A lone cysteine sits on a β-strand of the target, a halobacterial output domain-containing protein from Halobacteria. Hydrophobic residues lie beside it, and an acidic helix borders the site. The binder is a nanobody.

Target sequence: MSMRVIDAIAAELDIDPLELDTPLFEVINPEALDRLFRDDVDCTVSFAYDDYEVTVSNDGTVTVDGSTYRP

Starting nanobody: QVQLQESGGGLVQAGGSLRLSCAASGSYDVDTEMGWYRQAPGKEREFVAGIDDYGGPRYADSVKGRFTISRDNAKNTVYLQMNSLKPEDTAVYYCAVALIYPVPRRPGGPVVVHYWGQGTQVTVSS

Modelled complex:
């Protein structure tokens, strides 16, 4: 899940993931994010990454400021 | 882990009333908001009403004046009193608990985790 979030943010910004200025771990714990989305949990996570609103859904869908990135 | 149990849905005539209940399991070390979302067929899930740990309610514009949310923190239970129901209120109603994790040194607000119930059907016939 955490890699999908990184890829979605980089795609919204139209840059290489390695060029992201803010590491994801400064905004949200990536290991906690990955553990949260096990098969038997129906949840949605929302947070701000810089000026972007990021939402992660149980089916692996990531939204970044209204742009949807499906698995 | 959070588990949610909704009850109180059903079929009702327009102008009627229903009361939804939702009990949440677990203990939380962060602020929460409990509330209700709804989803009609072919539409996205939309916010209906929420109430924070301190009893501060908020409502979607479409339900203000008709719906009342309340919370019993001792029972970890939220209630939605729905009056003056309309056919447009027909939807699956989902209980939700939002866990709000503060990030005080970052702009853009906290990390919010919503846990979702399985939903209860509300049908309002004309």
């Amino acid at each position: 899940m955490s890699m999908r979030v990184i890829d979605a943010i980089a795609a919204e910004l139209d840059i290489d993931p390695l060029e992201l200025d803010t590491p994801l771990f400064e905004v949200i714990n990536p290991e906690a994010l990955d553990r949260l989305f096990r098969d038997d949990v129906d949840c949605t996570v929302s947070f701000a990454y810089d000026d972007y609103e990021v939402t992660v859904s149980n089916d692996g869908t990531v939204t970044v400021d209204g742009s949807t990135y499906r698995p | 882990q959070v588990q949610l149990q909704e009850s109180g849905g059903g079929l009702v005539q327009a102008g009627g009333s229903l009361r939804l209940s939702c009990a949440a399991s677990g203990s939380y070390d962060v602020d929460t908001e409990m509330g209700w979302y709804r989803q009609a067929p072919g539409k996205e899930r939309e916010f209906v009403a929420g109430i924070d740990d301190y009893g501060g309610p908020r409502y979607a514009d479409s339900v203000k004046g008709r719906f009342t949310i309340s919370r019993d923190n001792a029972k970890n239970t939220v209630y939605l009193q729905m009056n003056s129901l309309k056919p447009e209120d027909t939807a699956v109603y989902y209980c939700a608990v939002a866990l709000i994790y503060p990030v005080p040194r970052r702009p853009g607000g906290p990390v919010v985790v919503h846990y979702w119930g399985q939903g209860t059907q509300v049908t309002v016939s004309s």

Numbering runs sequentially along each chain, without an antibody scheme. All structures and binding effects here are computed, so however reasonable they look, none is a measurement.

The nanobody's CDR3 loop lies along the target strand, where binder V112, H114 and framework residue W116 form backbone hydrogen bonds with target S46, T44 and D42. Binder V111, V113 and Y115 rest against hydrophobic side chains, including the cysteine, C43, while binder R106 forms salt bridges with target E26 and D50. Each mutant is compared with the working design, the best so far.

## Mutant 1: position 115

What does Y115->A do in CDR3?

Prediction: It is predicted to impair binding severely. The tyrosine packs against target L36, V41 and C43, whereas the alanine mutant has no reliable pose. A methyl group probably leaves too much of this hydrophobic patch uncovered. Tyrosine stays.

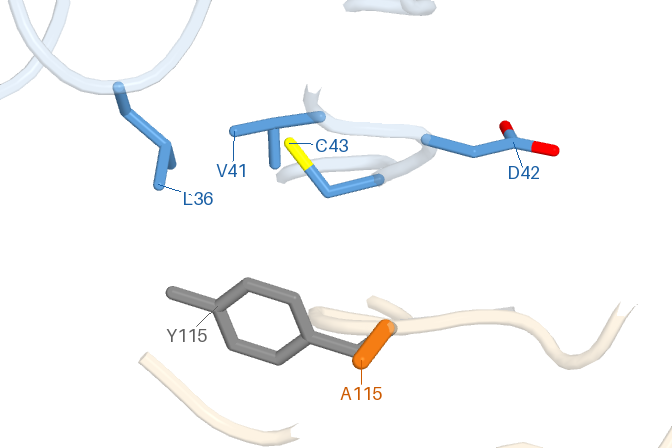
Y115->A is laid onto the earlier pose by target L36, V41, D42 and C43, with the old side chain gray, the new one orange and the target blue. These views use one predicted model apiece and draw its polar contacts as dashes; the text goes by what most predictions agree on, which may be fewer bonds.

## Mutant 2: position 113

How does V113->I, also in CDR3, fare?

Prediction: Binding is predicted to stay about the same. Isoleucine meets target L36 and V45 just as valine does, and binder R106 gains contact with target V27. There seems to be room for the extra carbon but little reward, so valine remains.

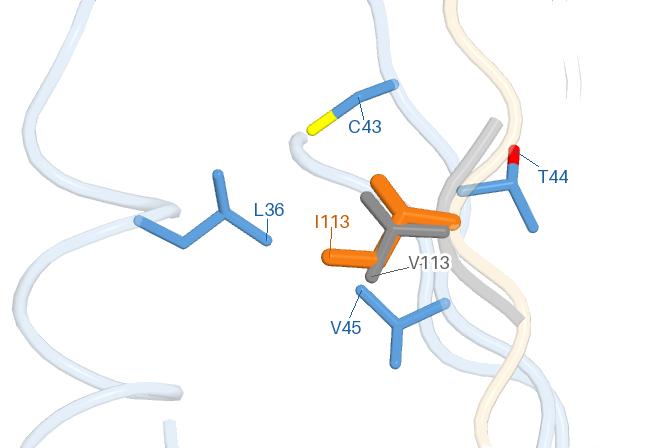
V113->I is shown with target L36, C43, T44 and V45.

## Mutant 3: position 105

What follows from R105->Y, earlier in the loop?

Prediction: Little change in binding is expected. The arginine has no lasting contact with the target, and tyrosine only grazes target E26. Elsewhere, binder Y115 loses contact with target L36. Position 105 appears peripheral, and the swap is not kept.

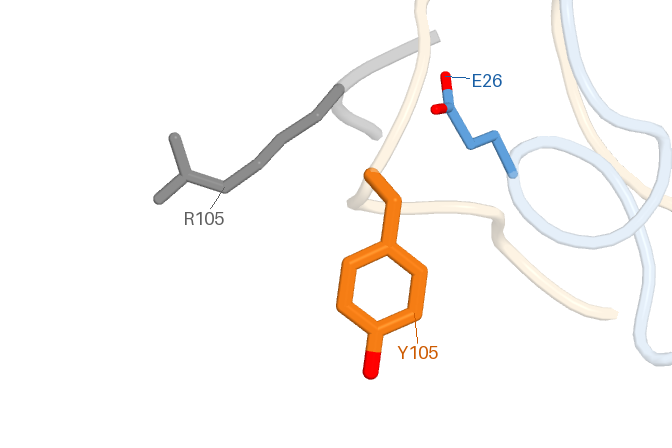
R105->Y appears near target E26, with the old binder laid onto the new pose.

## Mutant 4: positions 112 and 115

What happens with V112->F and Y115->F together?

Prediction: The pair is predicted to leave binding much as it was. F112 keeps the backbone hydrogen bond to target S46, which needs no particular side chain. F115 covers target L36, V41 and C43 as tyrosine does, suggesting that the hydroxyl is dispensable. Binder R105 also gains a salt bridge to target E26. Neither swap is adopted.

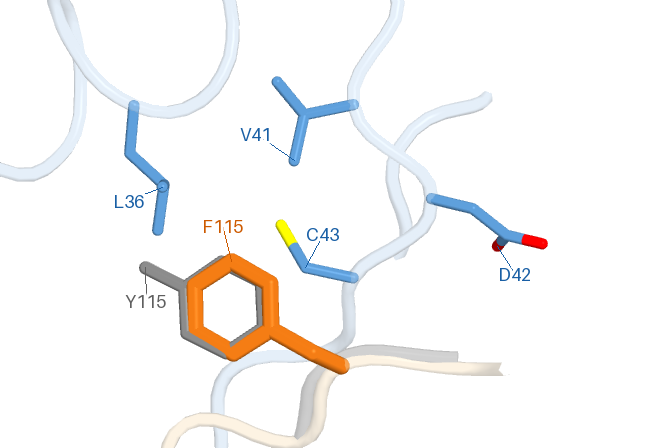
Y115->F is shown against target L36, V41, D42 and C43.

## Mutant 5: positions 57 and 110

How does the nanobody respond to P57->L in CDR2 with P110->S in CDR3?

Prediction: Together they are predicted to improve binding. Position 57 makes no steady target contact before or after, and serine 110 brushes target S46 and F47 as proline does, so contacts do not explain the gain. Removing prolines may let the backbone settle differently, but neither swap can be credited alone. Both enter the working design.

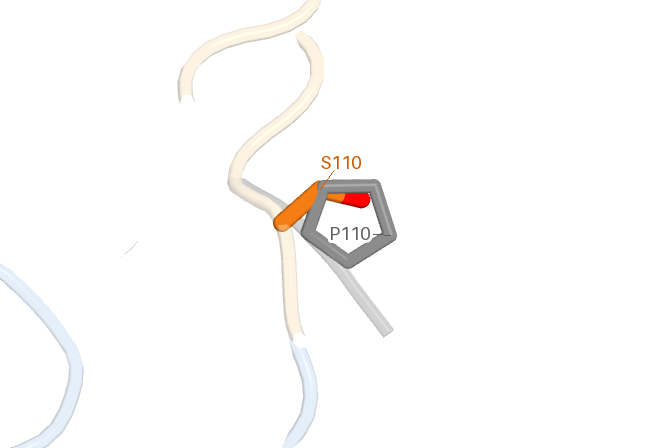
P110->S is shown, with no target residue near enough to draw.

## Mutant 6: position 115

What is the effect of Y115->W?

Prediction: This swap is predicted to boost binding. Tryptophan has the same partners as tyrosine, target L36, V41 and C43, and its broader ring system probably covers them more fully. The gain comes even though binder V113 loses contact with target L36 and binder W116 stops packing against target T44. W115 is carried forward.

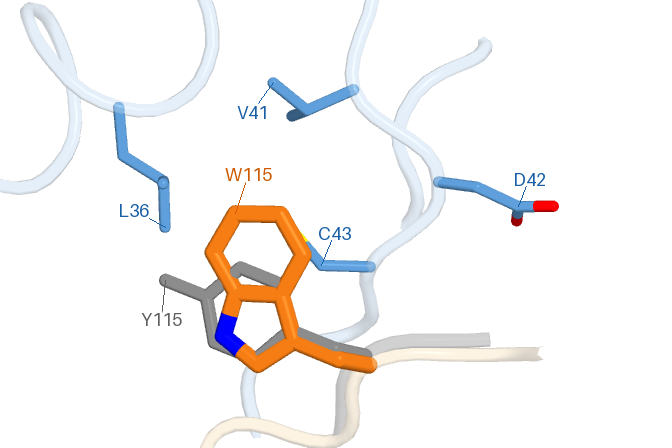
Y115->W is shown with target L36, V41, D42 and C43.

## Mutant 7: position 111

What comes of V111->S in CDR3?

Prediction: It is predicted to diminish binding sharply. In the starting complex, valine nestles against target I28 and F47; with serine, no dependable pose emerges. A small polar side chain is probably a poor partner for those nonpolar residues. Valine is retained.

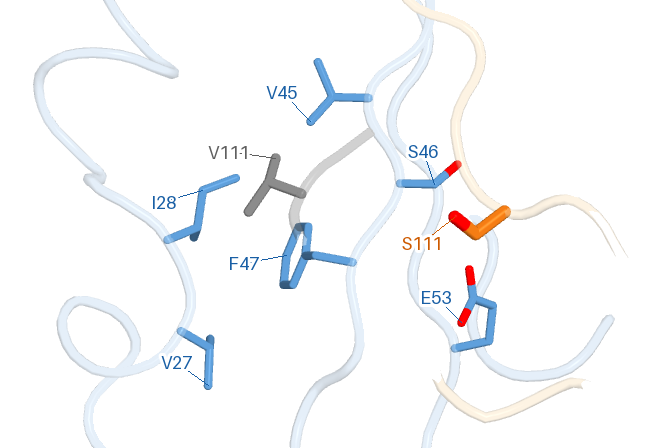
V111->S is laid onto the earlier pose among target V27, I28, V45, S46, F47 and E53.

## Mutant 8: position 115

How does W115->I compare with the working design?

Prediction: The swap is predicted to impair binding greatly. Isoleucine holds on to target V41 but loses L36 and C43. Binder R106 regains its salt bridge to target D50 and binder W116 its packing on target T44, without making up the loss. Hydrophobicity alone seems insufficient here without the reach of a ring, and tryptophan stays.

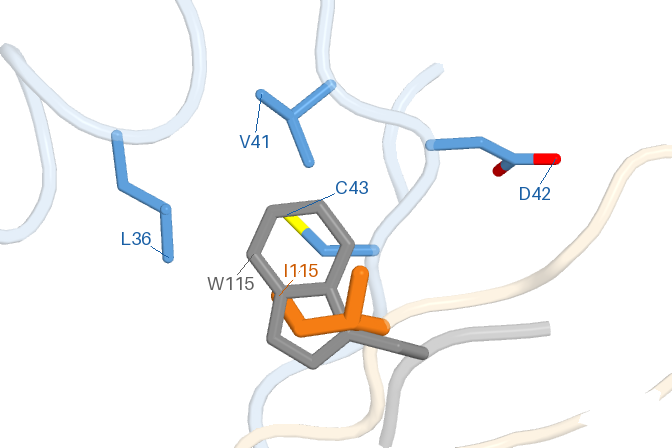
W115->I is shown beside target L36, V41, D42 and C43.

## Mutant 9: position 110

What does S110->W do?

Prediction: It is predicted to diminish binding. Serine only skims target S46, F47 and A48, while tryptophan packs against these and E53 and adds a backbone hydrogen bond to A48. The richer contacts do not explain the decline, though fitting the bulky ring might strain the loop. Serine remains.

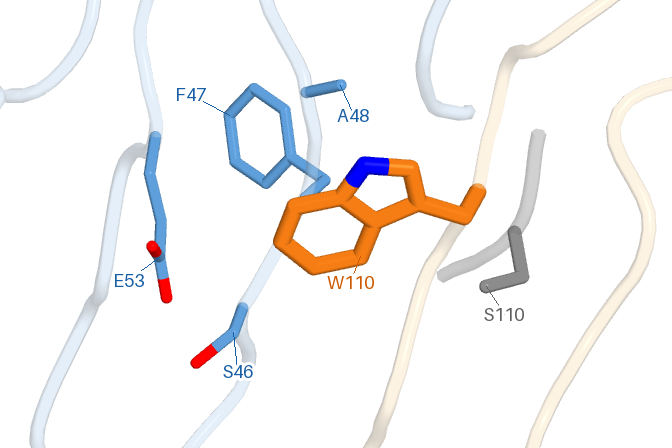
S110->W is shown with target S46, F47, A48 and E53.

## Mutant 10: positions 56 and 115

Where does G56->R in CDR2, combined with W115->Y, lead?

Prediction: The combination is predicted to impair binding. Position 56 has no steady target contact as either residue. Tyrosine 115 keeps target V41 and C43 but loses L36, and binder R105 loses its packing on target E26. The smaller ring is a likely cause, given the earlier gain with tryptophan, although R56 may contribute. Both swaps are dropped.

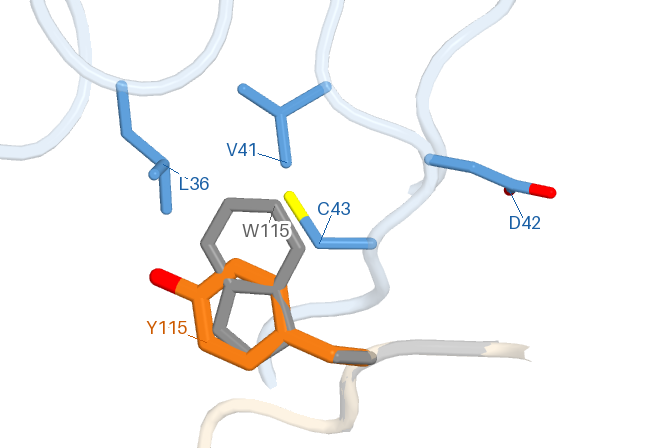
W115->Y is shown near target L36, V41, D42 and C43.

## Mutant 11: positions 113 and 115

And what if W115->Y is paired with V113->I?

Prediction: This pair is predicted to diminish binding as well. Tyrosine again loses target L36. Isoleucine 113 reaches L36 in addition to V45, and binder W116 regains packing on target T44. Since V113->I alone was neutral earlier, the loss probably traces to position 115, whose coverage a neighbor does not seem to replace. The working design stands.

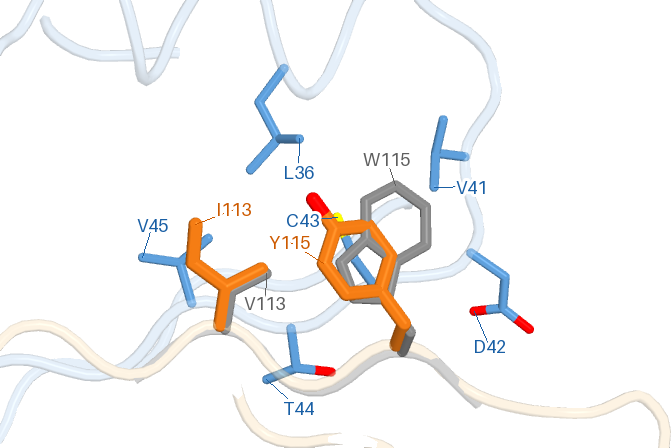
W115->Y and V113->I are shown with target L36, V41, D42, C43, T44 and V45.

## Mutant 12: position 115

What results from W115->V?

Prediction: Valine is predicted to impair binding heavily. Like isoleucine, it retains only target V41, giving up L36 and C43. Binder V113 picks up L36, but a short, branched side chain at 115 apparently cannot span the patch. Tryptophan is kept.

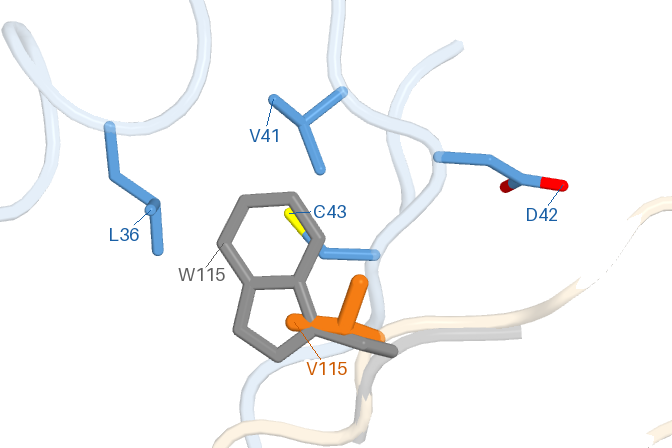
W115->V is shown by target L36, V41, D42 and C43.

## Mutant 13: position 106

How does R106->N in CDR3 affect the complex?

Prediction: It is predicted to diminish binding. Arginine forms a salt bridge with target E26, whereas the shorter, neutral asparagine makes only glancing contact with E26 and V27. Losing the charge pair on this acidic helix is the likely cost, so arginine stays.

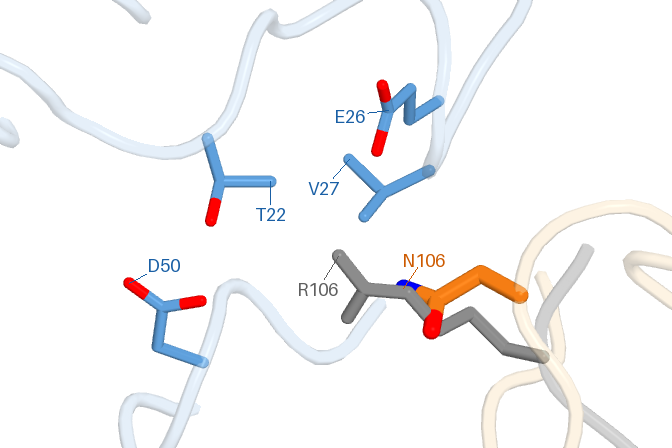
R106->N is shown among target T22, E26, V27 and D50.

## Mutant 14: positions 110 and 113

What do S110->D and V113->R do together?

Prediction: They are predicted to impair binding drastically. Beforehand, serine lightly touches the target strand and valine rests on target V45; afterward, there is no trustworthy pose. Arginine would bring charge to a hydrophobic spot, and aspartate might be repelled by the acidic target, but their effects cannot be separated. Neither is kept.

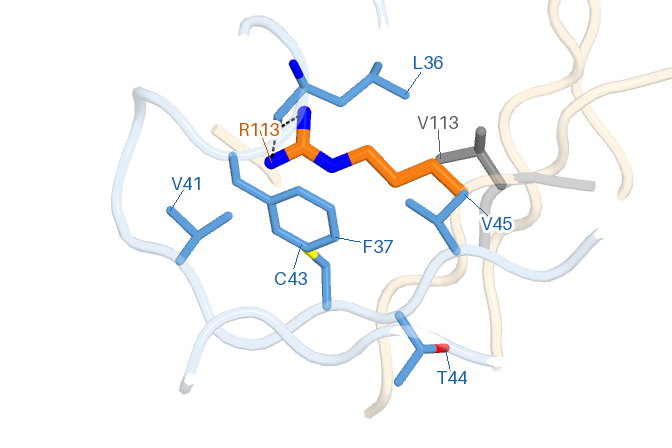
V113->R is shown with target L36, F37, V41, C43, T44 and V45.

## Mutant 15: position 110

What about S110->F on its own?

Prediction: This swap is predicted to diminish binding steeply. Serine's light contact with target S46, F47 and A48 gives way to a mutant that cannot be placed with confidence. Alongside the tryptophan result, this suggests that large rings suit position 110 poorly, though it is unclear why phenylalanine fares worse. Serine stays.

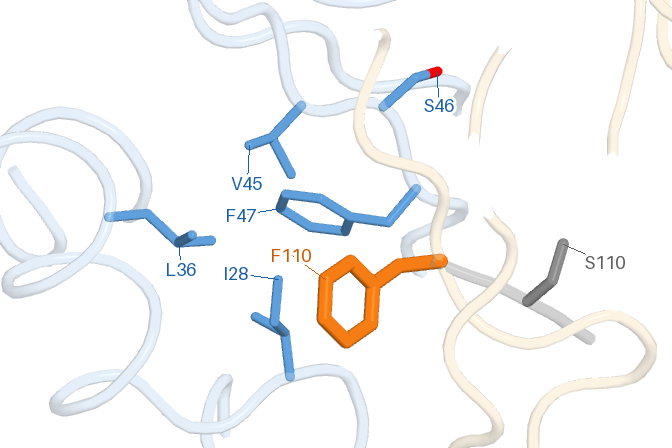
S110->F is shown with target I28, L36, V45, S46 and F47.

## Mutant 16: position 109

What is the outcome of G109->N in CDR3?

Prediction: Asparagine is predicted to improve binding. Glycine makes no steady target contact, and asparagine just reaches target A48. So faint a contact hardly explains the gain; replacing a flexible glycine may help steady the loop. N109 joins the working design.

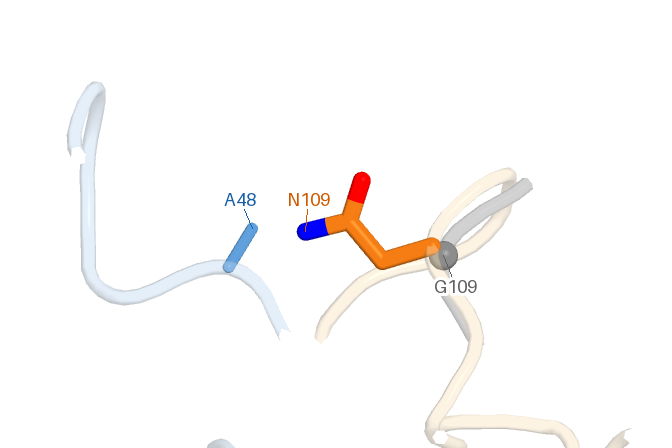
G109->N is shown next to target A48.

## Mutant 17: position 105

How does R105->Y fare in the present working design?

Prediction: Binding is predicted to be essentially unchanged. Arginine now packs against target E26, and tyrosine lies against both E26 and F25. The added contact brings no clear benefit, which again suggests a tolerant position. Arginine remains.

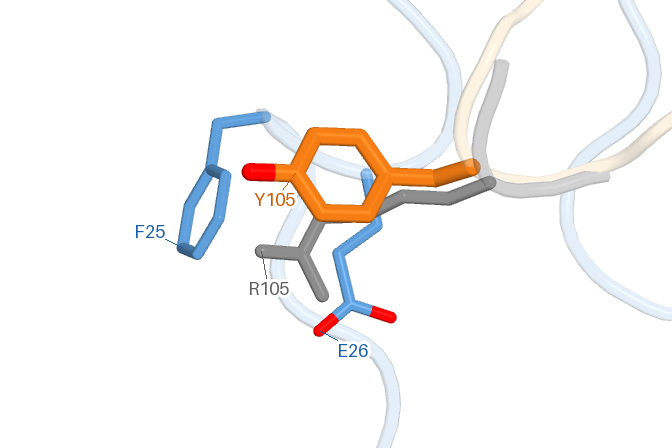
R105->Y is shown with target F25 and E26.

## The resulting design

The best design carries P57->L, G109->N, P110->S and Y115->W. It is predicted to bind far better than the starting nanobody, and its interface is modelled with confidence.

Final nanobody: QVQLQESGGGLVQAGGSLRLSCAASGSYDVDTEMGWYRQAPGKEREFVAGIDDYGGLRYADSVKGRFTISRDNAKNTVYLQMNSLKPEDTAVYYCAVALIYPVPRRPGNSVVVHWWGQGTQVTVSS

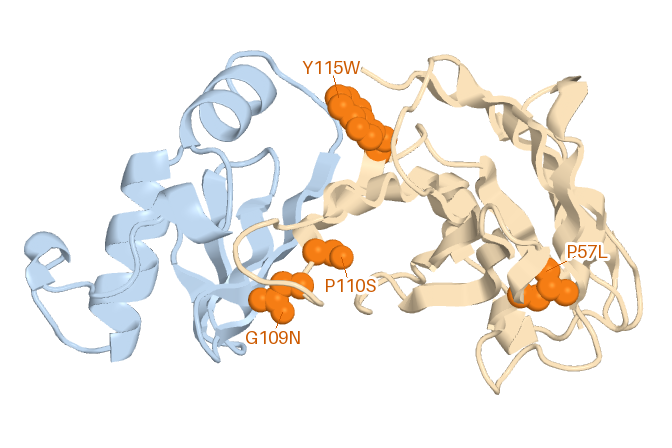
The whole final complex shows the target in pale blue and the binder in pale orange, with side chains that differ from the start as orange spheres.

## What this target wants

The predictions favor a binder that pairs with the target strand, through backbone hydrogen bonds from binder 112, 114 and 116 to target S46, T44 and D42, and covers the hydrophobic surface alongside. Binder 115 needs a large aromatic side chain over target L36, V41 and C43, with tryptophan the best tried. Binder 111 suits valine against target I28, and binder 113 takes valine or isoleucine against V45.

Toward the helix, the predictions favor arginine at binder 106 opposite target E26, while 105 accepts arginine or tyrosine. In the loop they favor asparagine at 109 and serine at 110, the latter introduced only together with leucine at 57.

They argue against small or branched aliphatic residues at 115, serine at 111, large rings at 110, giving up the charge at 106, and the combination of aspartate at 110 with arginine at 113. Extra contacts alone do not ensure better predicted binding.